Interviewer: What surface does this minibinder cover? The target is a two-component response regulator from Erythrobacteraceae, possibly a single domain of it.

Target: MKRIMVVDDEALVLFDLVMTVEDLGYEVFCDSISVPDALECLGDDCPDAALLDIDVGGTLVWPLARVLKERGCPIAFVSANGAHQELKGEFADAGFIDKPASSDQIGMTLERLLGTAQVEPQAIAARA

Starting binder: SRAIYDRYPRTLRRYARNGRRFTKLILSMDSLSEGEKARNIAELNRMVAARPAGALALYRREMRAAAQ

Modelled complex:
């Protein structure tokens, strides 16, 4: 079963994300309302994907996002604010979902992050 | 869809566990006033009950019948 990390400082938003991820058939890993708590729970582990709010209780999520990216964990941000410069550079290849996030948006994004709905690999195209 | 009916006991336990876990979380949040905690818990309970409300009601009726 794929394990999805979820972080958001608003308890009801976090609850809705957790319920949505589980209803889609994934396991929730280290759901947290703060970046420090998320980092502590993560330890040396690597989830299969992460859904991250950007502004987590006045702390930007970048330290956690950098650790996850370094470990090869695909990320999508779930946020009301898409204007951060990091989304254009360091995290340009991360997913992004505007809040409020629908179940369909989350499902499509996770399928893409986990490689279940993707652009064909170059090797497959070379053989066609 | 009948898929949710086929997995009700496990699904319902998961919803209840998450409901209890997030109630505890909300109560622990110093950033929330007592009124905000009460409103958040009321909304949390509605969110749990709304997750296939018809299916949950049917499952609860069946479990009460089985316990008799």
């Amino acid at each position: 079963m794929k394990r999805i990390m979820v972080v958001d400082d608003e308890a009801l938003v976090l609850f809705d994300l957790v319920m949505t991820v589980e209803d889609l058939g994934y396991e929730v890993f280290c759901d947290s309302i703060s970046v420090p708590d998320a980092l502590e729970c993560l330890g040396d582990d690597c989830p299969d994907a992460a859904l991250l709010d950007i502004d987590v209780g006045g702390t930007l999520v970048w330290p956690l996002a950098r650790v996850l990216k370094e470990r090869g964990c695909p990320i999508a941000f779930v946020s009301a604010n898409g204007a951060h410069q990091e989304l254009k550079g360091e995290f340009a290849d991360a997913g992004f979902i505007d809040k409020p996030a629908s179940s369909d948006q989350i499902g499509m994004t996770l399928e893409r992050l986990l490689g279940t709905a993707q652009v064909e690999p170059q090797a497959i195209a070379a053989r066609a | 869809s009948r898929a949710i009916y086929d997995r009700y006991p496990r699904t319902l336990r998961r919803y209840a566990r998450n409901g209890r876990r997030f109630t505890k979380l909300i109560l622990s949040m110093d950033s929330l006033s007592e009124g905000e905690k009460a409103r958040n818990i009321a909304e949390l309970n509605r969110m749990v009950a709304a997750r296939p409300a018809g299916a949950l009601a049917l499952y609860r009726r069946e479990m009460r019948a089985a316990a008799q």

Designer: Mostly one helical face. The target's Ala11, Leu12, Leu14, Phe15 and Met19 form a hydrophobic patch, bordered by the acidic Asp16, Glu22 and Asp23, with Asp31 and Ile33 on a nearby loop. Two binder helices lie across it. Every structure here is computed, and every verdict on binding comes from a prediction of the interface, not a measurement.

Interviewer: The starting binder is the current lead. What does Met29Arg/Asn40Gly/Leu44Ala do to it?

Designer: Loop residue Met29 touches target Ile33. On helix 2, Asn40 meets target Leu12, and Leu44 covers Leu12 and Phe15. Predicted affinity decreases sharply, and the binder cannot be placed reliably. Glycine and alanine probably leave the hydrophobic patch poorly covered.

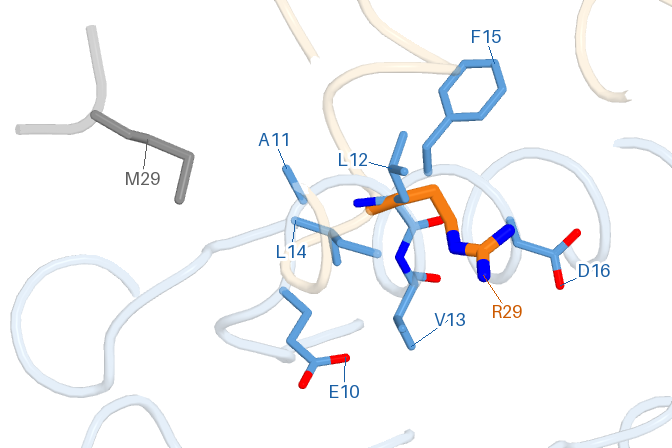
Met29Arg overlaid on the earlier pose near target Ala11 and Leu12, with the old side chain gray, the new one orange and target residues blue. Each close-up shows one of several predicted models, with close polar atoms joined by dashes; the discussion ignores those that don't recur across predictions.

Interviewer: And Asn18Ser/Phe22Tyr/Glu43Pro?

Designer: On helix 1, Asn18 touches target Met19 and hydrogen-bonds to Glu22, while Phe22 rests against target Leu14 and Phe15. Glu43, on helix 2, meets target Leu12. This is expected to be a much weaker binder, with no dependable pose. Proline may disrupt the helix, and tyrosine brings a hydroxyl into nonpolar surroundings.

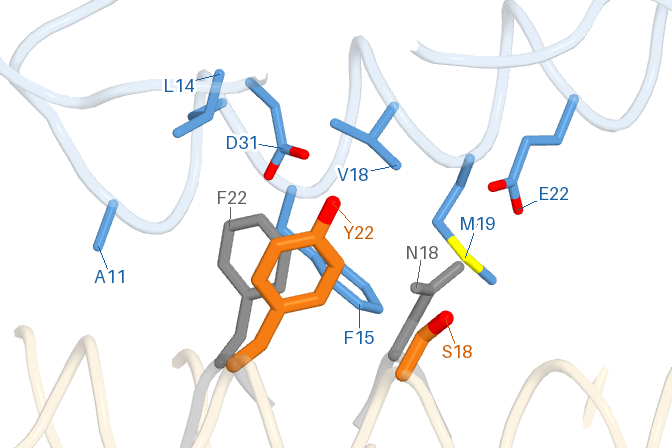
Phe22Tyr and Asn18Ser overlaid on the earlier pose near target Phe15 and Glu22.

Interviewer: What about Asn18Ser/Arg21Asp/Arg51Lys?

Designer: Besides Asn18, this changes Arg21, which forms a salt bridge with target Asp31, and Arg51, which bridges target Asp16 and Asp23 and lies against Met19. It underperforms badly in silico. The binder shifts, Asp21 finds no partner, Ser18 only grazes target Phe15, and Lys51 keeps just the Asp23 bridge. Losing charge pairs along the acidic border is a likely cause.

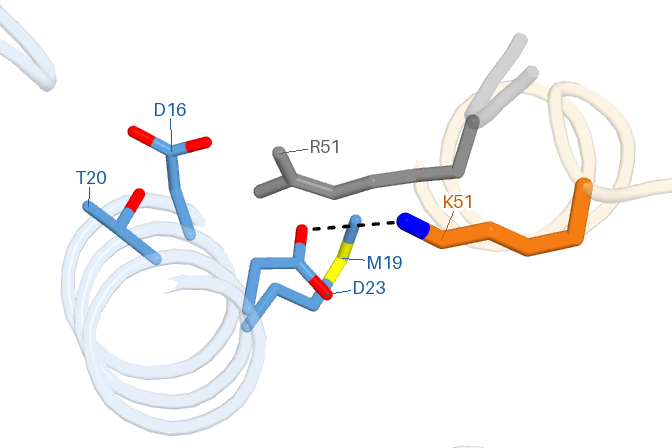
Arg51Lys beside target Asp16, Met19 and Asp23.

Interviewer: How does Phe22Leu/Leu25Ser/Asn40Trp fare?

Designer: Phe22 and Asn40 sit on the hydrophobic patch, and Leu25 leans on target Ile33. The substitutions are expected to hurt greatly, and no trustworthy complex emerges. Helix 1 loses nonpolar surface, while tryptophan may crowd target Leu12.

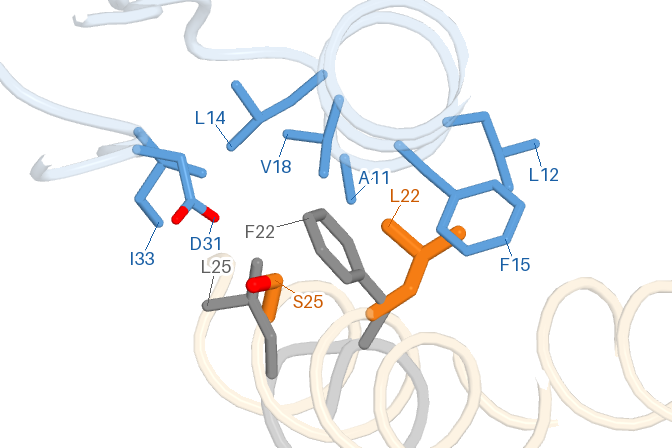
Phe22Leu and Leu25Ser overlaid on the earlier pose near target Phe15 and Ile33.

Interviewer: Take Asn18Arg/Asn40Ile/Leu44Tyr.

Designer: Asn18 bonds to target Glu22, and Asn40 and Leu44 share target Leu12. Predicted affinity falls steeply, leaving the pose uncertain. Arginine might seem suited to an acidic neighbor, but it and tyrosine could be too bulky here.

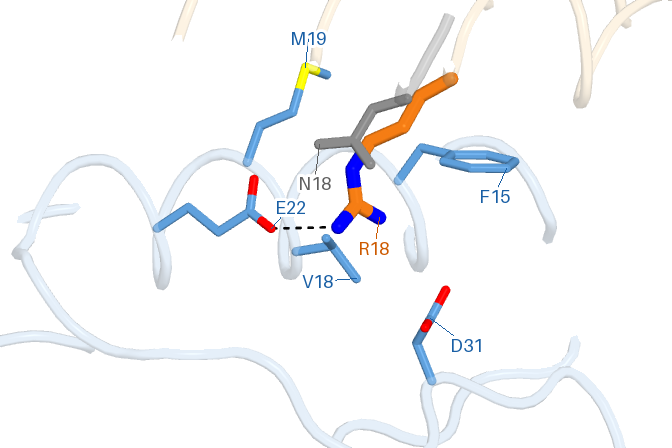
Asn18Arg near target Met19 and Glu22.

Interviewer: What happens with Tyr15Leu/Phe22Leu/Ile26Tyr?

Designer: Tyr15 lies against target Met19 and hydrogen-bonds to Asp23. Phe22 meets target Leu14 and Phe15, and Ile26 touches Ala11. The variant is expected to bind far more weakly, and its placement is unresolved. Leucine cannot make tyrosine's hydrogen bond, and shrinking both aromatics probably loosens the fit.

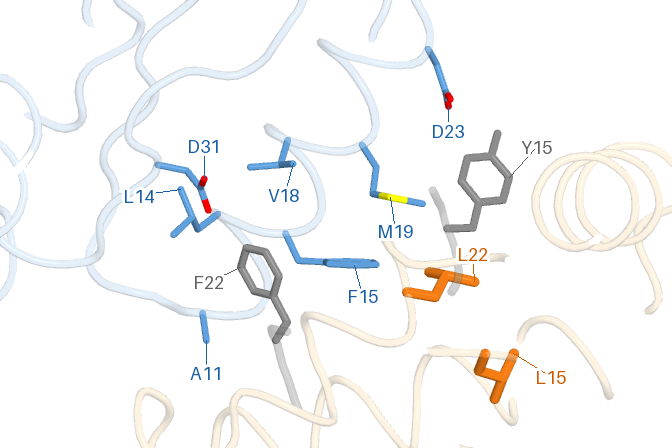
Phe22Leu and Tyr15Leu overlaid on the earlier pose near target Phe15, Met19 and Asp23.

Interviewer: And Ile26Ser/Asn40Gln/Leu44Glu?

Designer: The original residues cover target Ala11, Leu12 and Phe15. In silico this underperforms by a wide margin, without a credible pose. A charged glutamate against leucine and phenylalanine is a plausible culprit, though it is not tested alone.

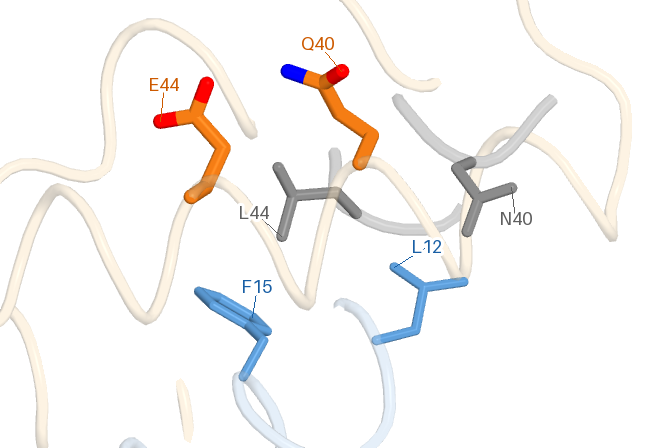
Leu44Glu and Asn40Gln overlaid on the earlier pose near target Leu12 and Phe15.

Interviewer: What of Asn18Phe/Leu25Ile/Arg51Asn?

Designer: Asn18 bonds to target Glu22, Leu25 meets Ile33, and Arg51 spans Asp16 and Asp23. A large decrease in affinity is predicted, with no settled binding mode. Phenylalanine cannot donate the hydrogen bond, and asparagine lacks arginine's charge and reach, so those acids probably lose their partners.

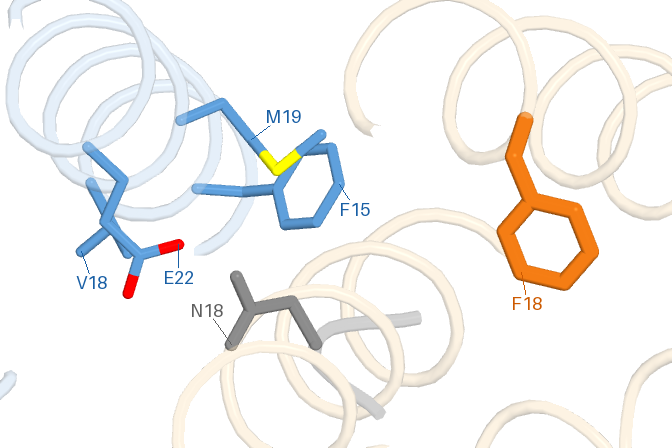
Asn18Phe overlaid on the earlier pose near target Met19 and Glu22.

Interviewer: Consider Arg14Thr/Leu25Tyr/Arg51Leu.

Designer: Arg14, on helix 1, forms salt bridges with target Glu22 and Asp23. Arg51 shares Asp23, and Leu25 touches target Ile33. This is expected to hurt severely, and the docking is unreliable. Removing both arginines probably leaves the acidic border uncompensated.

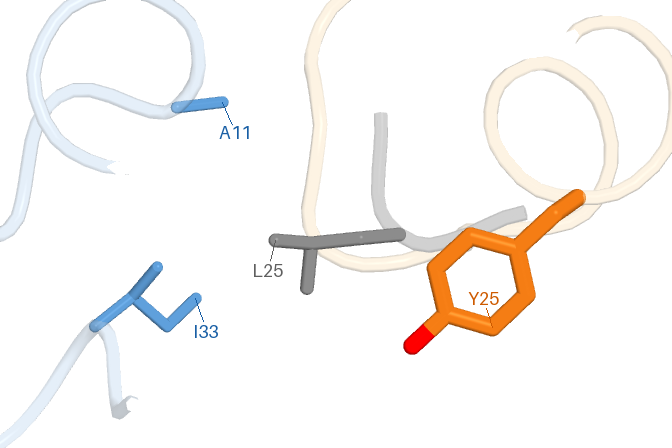
Leu25Tyr overlaid on the earlier pose near target Ala11 and Ile33.

Interviewer: How about Pro9Met/Met29Gln/Glu43Gln?

Designer: Pro9 sits in helix 1, clear of the target. Met29 touches target Ile33, and Glu43 touches Leu12. The variant outperforms in silico and becomes the current lead. Both glutamines keep the old contacts and Met9 adds none, so contacts do not explain the gain. Replacing proline may steady the helix, or shedding a negative charge may suit this acidic target.

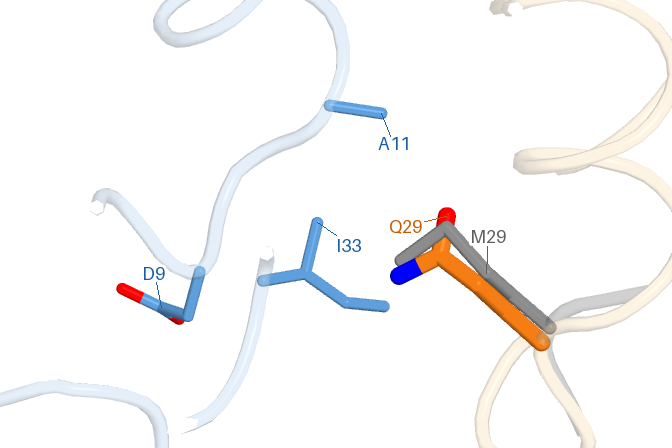
Met29Gln near target Asp9, Ala11 and Ile33.

Interviewer: On that lead, what does Gly35Lys/Asn40Gln/Asn45Asp do?

Designer: All are on helix 2, where only Asn40 of these touches the target, at Leu12. Predicted affinity is essentially unchanged, so the lead stays. Gln40 keeps that contact and the others remain uninvolved, suggesting that either amide serves here.

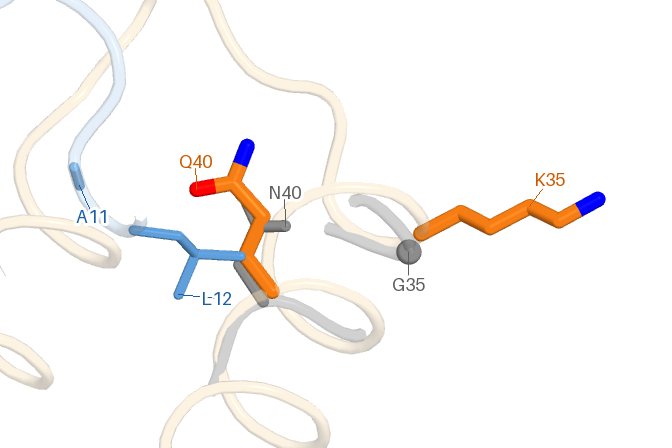
Asn40Gln and Gly35Lys with target Ala11 and Leu12.

Interviewer: And Arg20Lys/Asn40Gln/Pro52Thr?

Designer: Asn40 meets target Leu12, while Arg20 and Pro52 have no lasting contact. This is expected to be a stronger binder and is carried forward as the current lead. Gln40 still meets Leu12, and Lys20 and Thr52 stay off the target. Binder Arg51 gains hydrogen bonds to target Thr20 and the Asp16 backbone, while Ile26 eases away from Ala11. Removing the neighboring proline may let Arg51 settle better, but that is an inference.

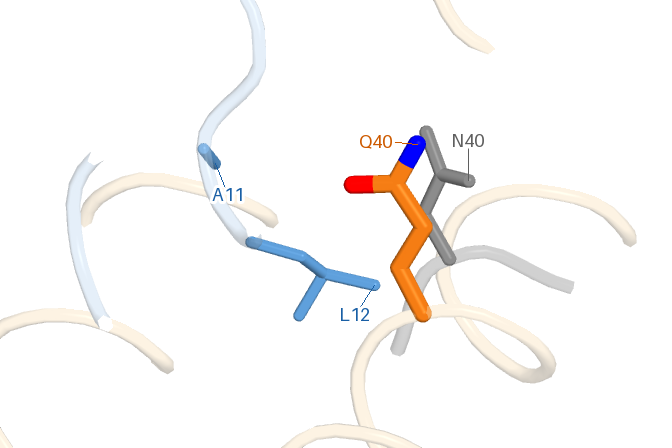
Asn40Gln beside target Ala11 and Leu12.

Interviewer: What follows from Arg14Ala/Phe22Leu/Gly54Ala?

Designer: Arg14 pairs with target Glu22 and Asp23, Phe22 now reaches target Leu14, Phe15 and Val18, and Gly54 makes no contact. Predicted affinity decreases heavily. Ala14 merely brushes Glu22, and Leu22 retains only Phe15. Binder Arg17 picks up a salt bridge to Glu22, but that apparently cannot offset the lost arginine and ring.

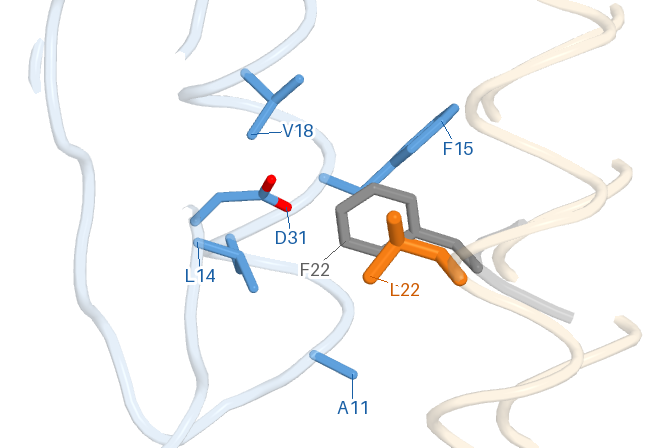
Phe22Leu near target Leu14, Phe15 and Val18.

Interviewer: What about Gly19Leu/Gln29Met/Gln40Asn?

Designer: Gly19 skims target Phe15, Gln29 touches Ile33, and Gln40 touches Leu12. The variant performs about equally in silico, and the lead stands. Leu19 still only skims Phe15, Met29 trades Ile33 for faint contact with target Asp9 and Ala11, and Asn40 keeps Leu12. Since two substitutions restore starting residues, neither glutamine looks essential.

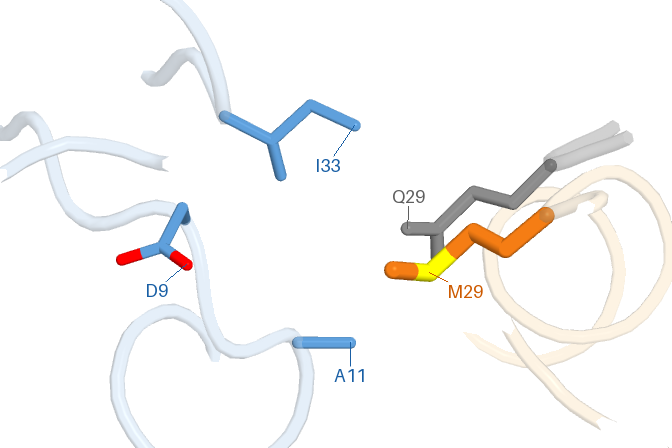
Gln29Met near target Asp9, Ala11 and Ile33.

Interviewer: And Phe22Met/Leu44Ile/Arg51Lys?

Designer: Phe22 and Leu44 both contact target Phe15, while Arg51 engages target Asp16, Met19, Thr20 and Asp23. A much weaker binder is expected. Ile44 keeps the leucine's partners, but Met22 misses target Val18, and Lys51 loses Asp16 and Thr20. Lysine preserves the charge, yet probably cannot replace arginine's broad, hydrogen-bonding guanidinium group.

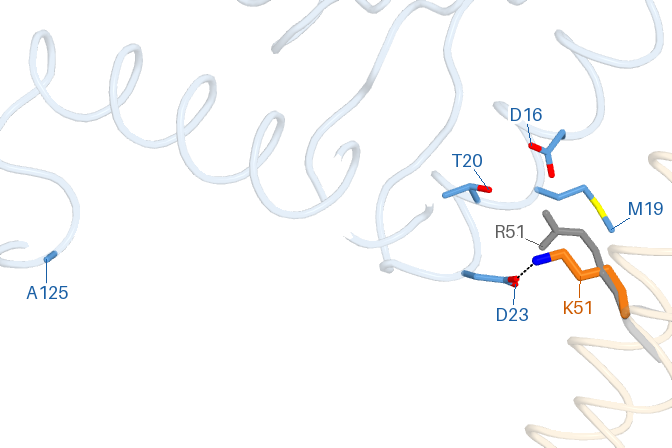
Arg51Lys with target Asp16, Met19, Thr20 and Asp23.

Interviewer: How does Leu25Asn/Ile26Phe/Leu58Met compare?

Designer: Leu25 rests on target Ile33, Ile26 lightly touches Ala11 and Leu12, and Leu58 is off the interface. It underperforms markedly in silico. Phe26 sits more firmly against Ala11 and Leu12, but Asn25 and Gln29 both lose Ile33. Binder Phe22 also loses target Val18, and Leu44 loses Leu12. The larger ring may displace its neighbors while the hold on the target loop slips.

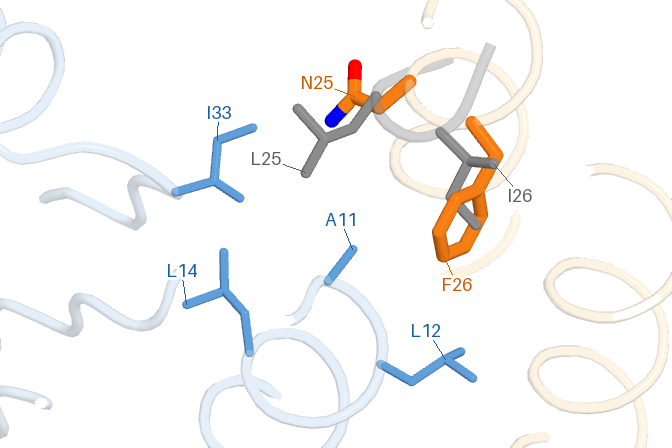
Ile26Phe and Leu25Asn near target Ala11, Leu12 and Ile33.

Interviewer: What does Lys20Arg/Gln43Glu/Tyr59Phe change?

Designer: Of these, only Gln43 contacts the target, at Leu12. The substitutions are expected to make little difference, and the lead is kept. Glu43 holds the same contact, and the others remain apart from the target. Restoring Arg20 and Glu43 at no evident cost points toward the proline replacements as the source of the earlier gains, though neither is isolated.

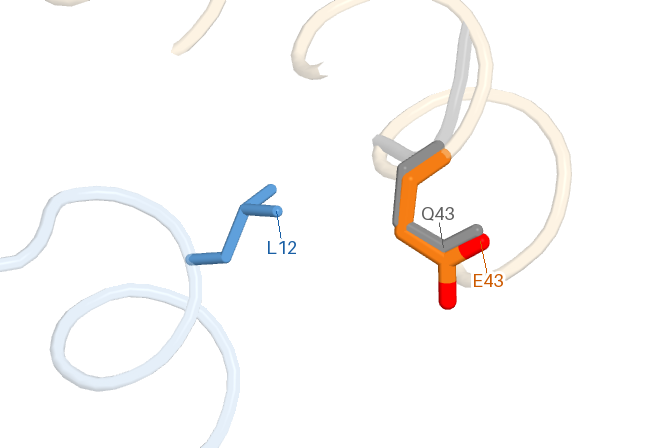
Gln43Glu beside target Leu12.

Interviewer: And Phe22Ile/Gln43Arg/Ala55Phe?

Designer: Phe22 spans target Leu14, Phe15 and Val18, Gln43 meets Leu12, and Ala55 touches nothing on the target. Predicted affinity drops a long way. Ile22 contacts target Ala11 and Phe15 but abandons Leu14 and Val18. Arg43 keeps Leu12, though Gln40 loses it, and Phe55 adds no contact. A short, branched side chain probably cannot fill the ring's space.

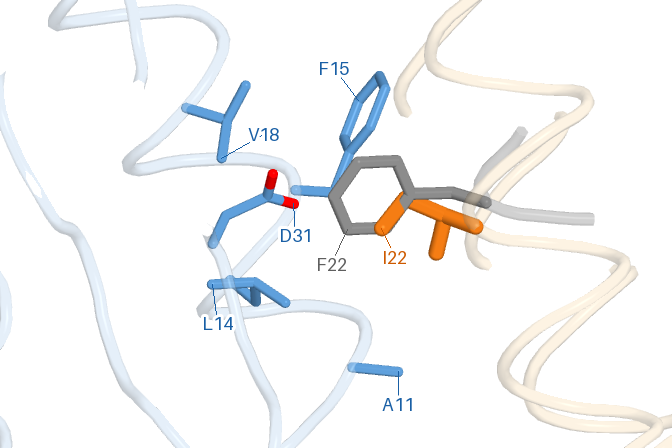
Phe22Ile near target Ala11, Leu14, Phe15 and Val18.

Interviewer: What about Arg14Lys/Leu25Pro/Ala55Val?

Designer: Arg14 bridges target Glu22 and Asp23, Leu25 touches Ile33, and Ala55 is outside the interface. These are expected to hurt a great deal. Lys14 still lies against Glu22 but forms no salt bridge, and Pro25 only grazes target Ala11 and Ile33. Binder Gln29 moves from Ile33 to Ala11, and Arg51 loses its bond to the Asp16 backbone. Proline likely distorts helix 1, compounding the lost charge pairing.

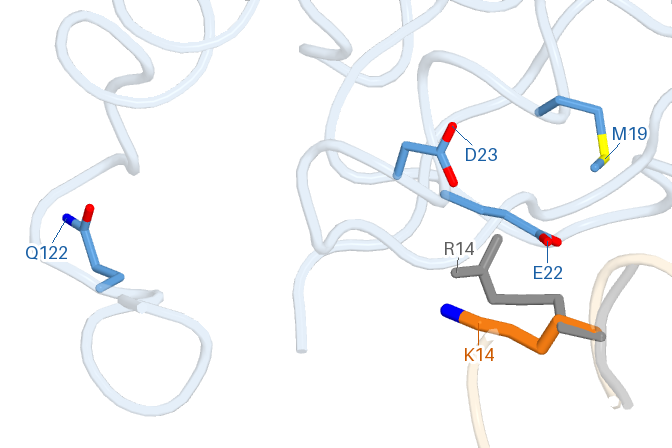
Arg14Lys near target Met19, Glu22 and Asp23.

Interviewer: Which design comes out best overall?

Designer: The one carrying Pro9Met/Arg20Lys/Met29Gln/Asn40Gln/Glu43Gln/Pro52Thr. It is expected to be a far stronger binder than the start, and its interface is predicted with confidence.

Final binder: SRAIYDRYMRTLRRYARNGKRFTKLILSQDSLSEGEKARQIAQLNRMVAARTAGALALYRREMRAAAQ

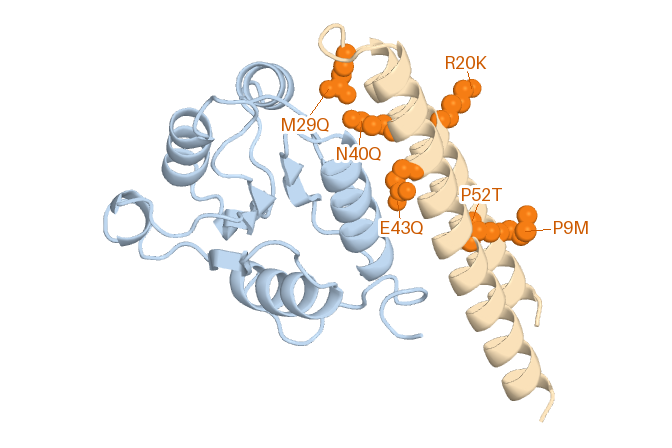
The final complex, with the target pale blue, the binder pale orange and side chains that differ from the start as orange spheres.

Interviewer: So what does this target want from a binder?

Designer: The predictions favor a hydrophobic center with a basic and polar border. In the center, binder Phe22 spans target Leu14, Phe15 and Val18. Binder Leu44, Met47 and Val48 cover the patch around target Leu12 and Phe15, and Leu25 holds target Ile33. At the border, the binder offers Arg14 to Glu22 and Asp23, Arg21 to Asp31, and Arg51 to Asp16, Thr20 and Asp23. Its Tyr15 and Asn18 flank target Met19 and hydrogen-bond to Asp23 and Glu22, respectively.

Binder positions 29, 40 and 43 appear more forgiving, accepting methionine or glutamine, asparagine or glutamine, and glutamate or glutamine, respectively. Because substitutions come in groups, individual effects remain inferred. Still, the predictions argue against replacing Phe22, putting small or polar residues at 25 and 44, exchanging the interface arginines even for lysine, and placing proline within the helices.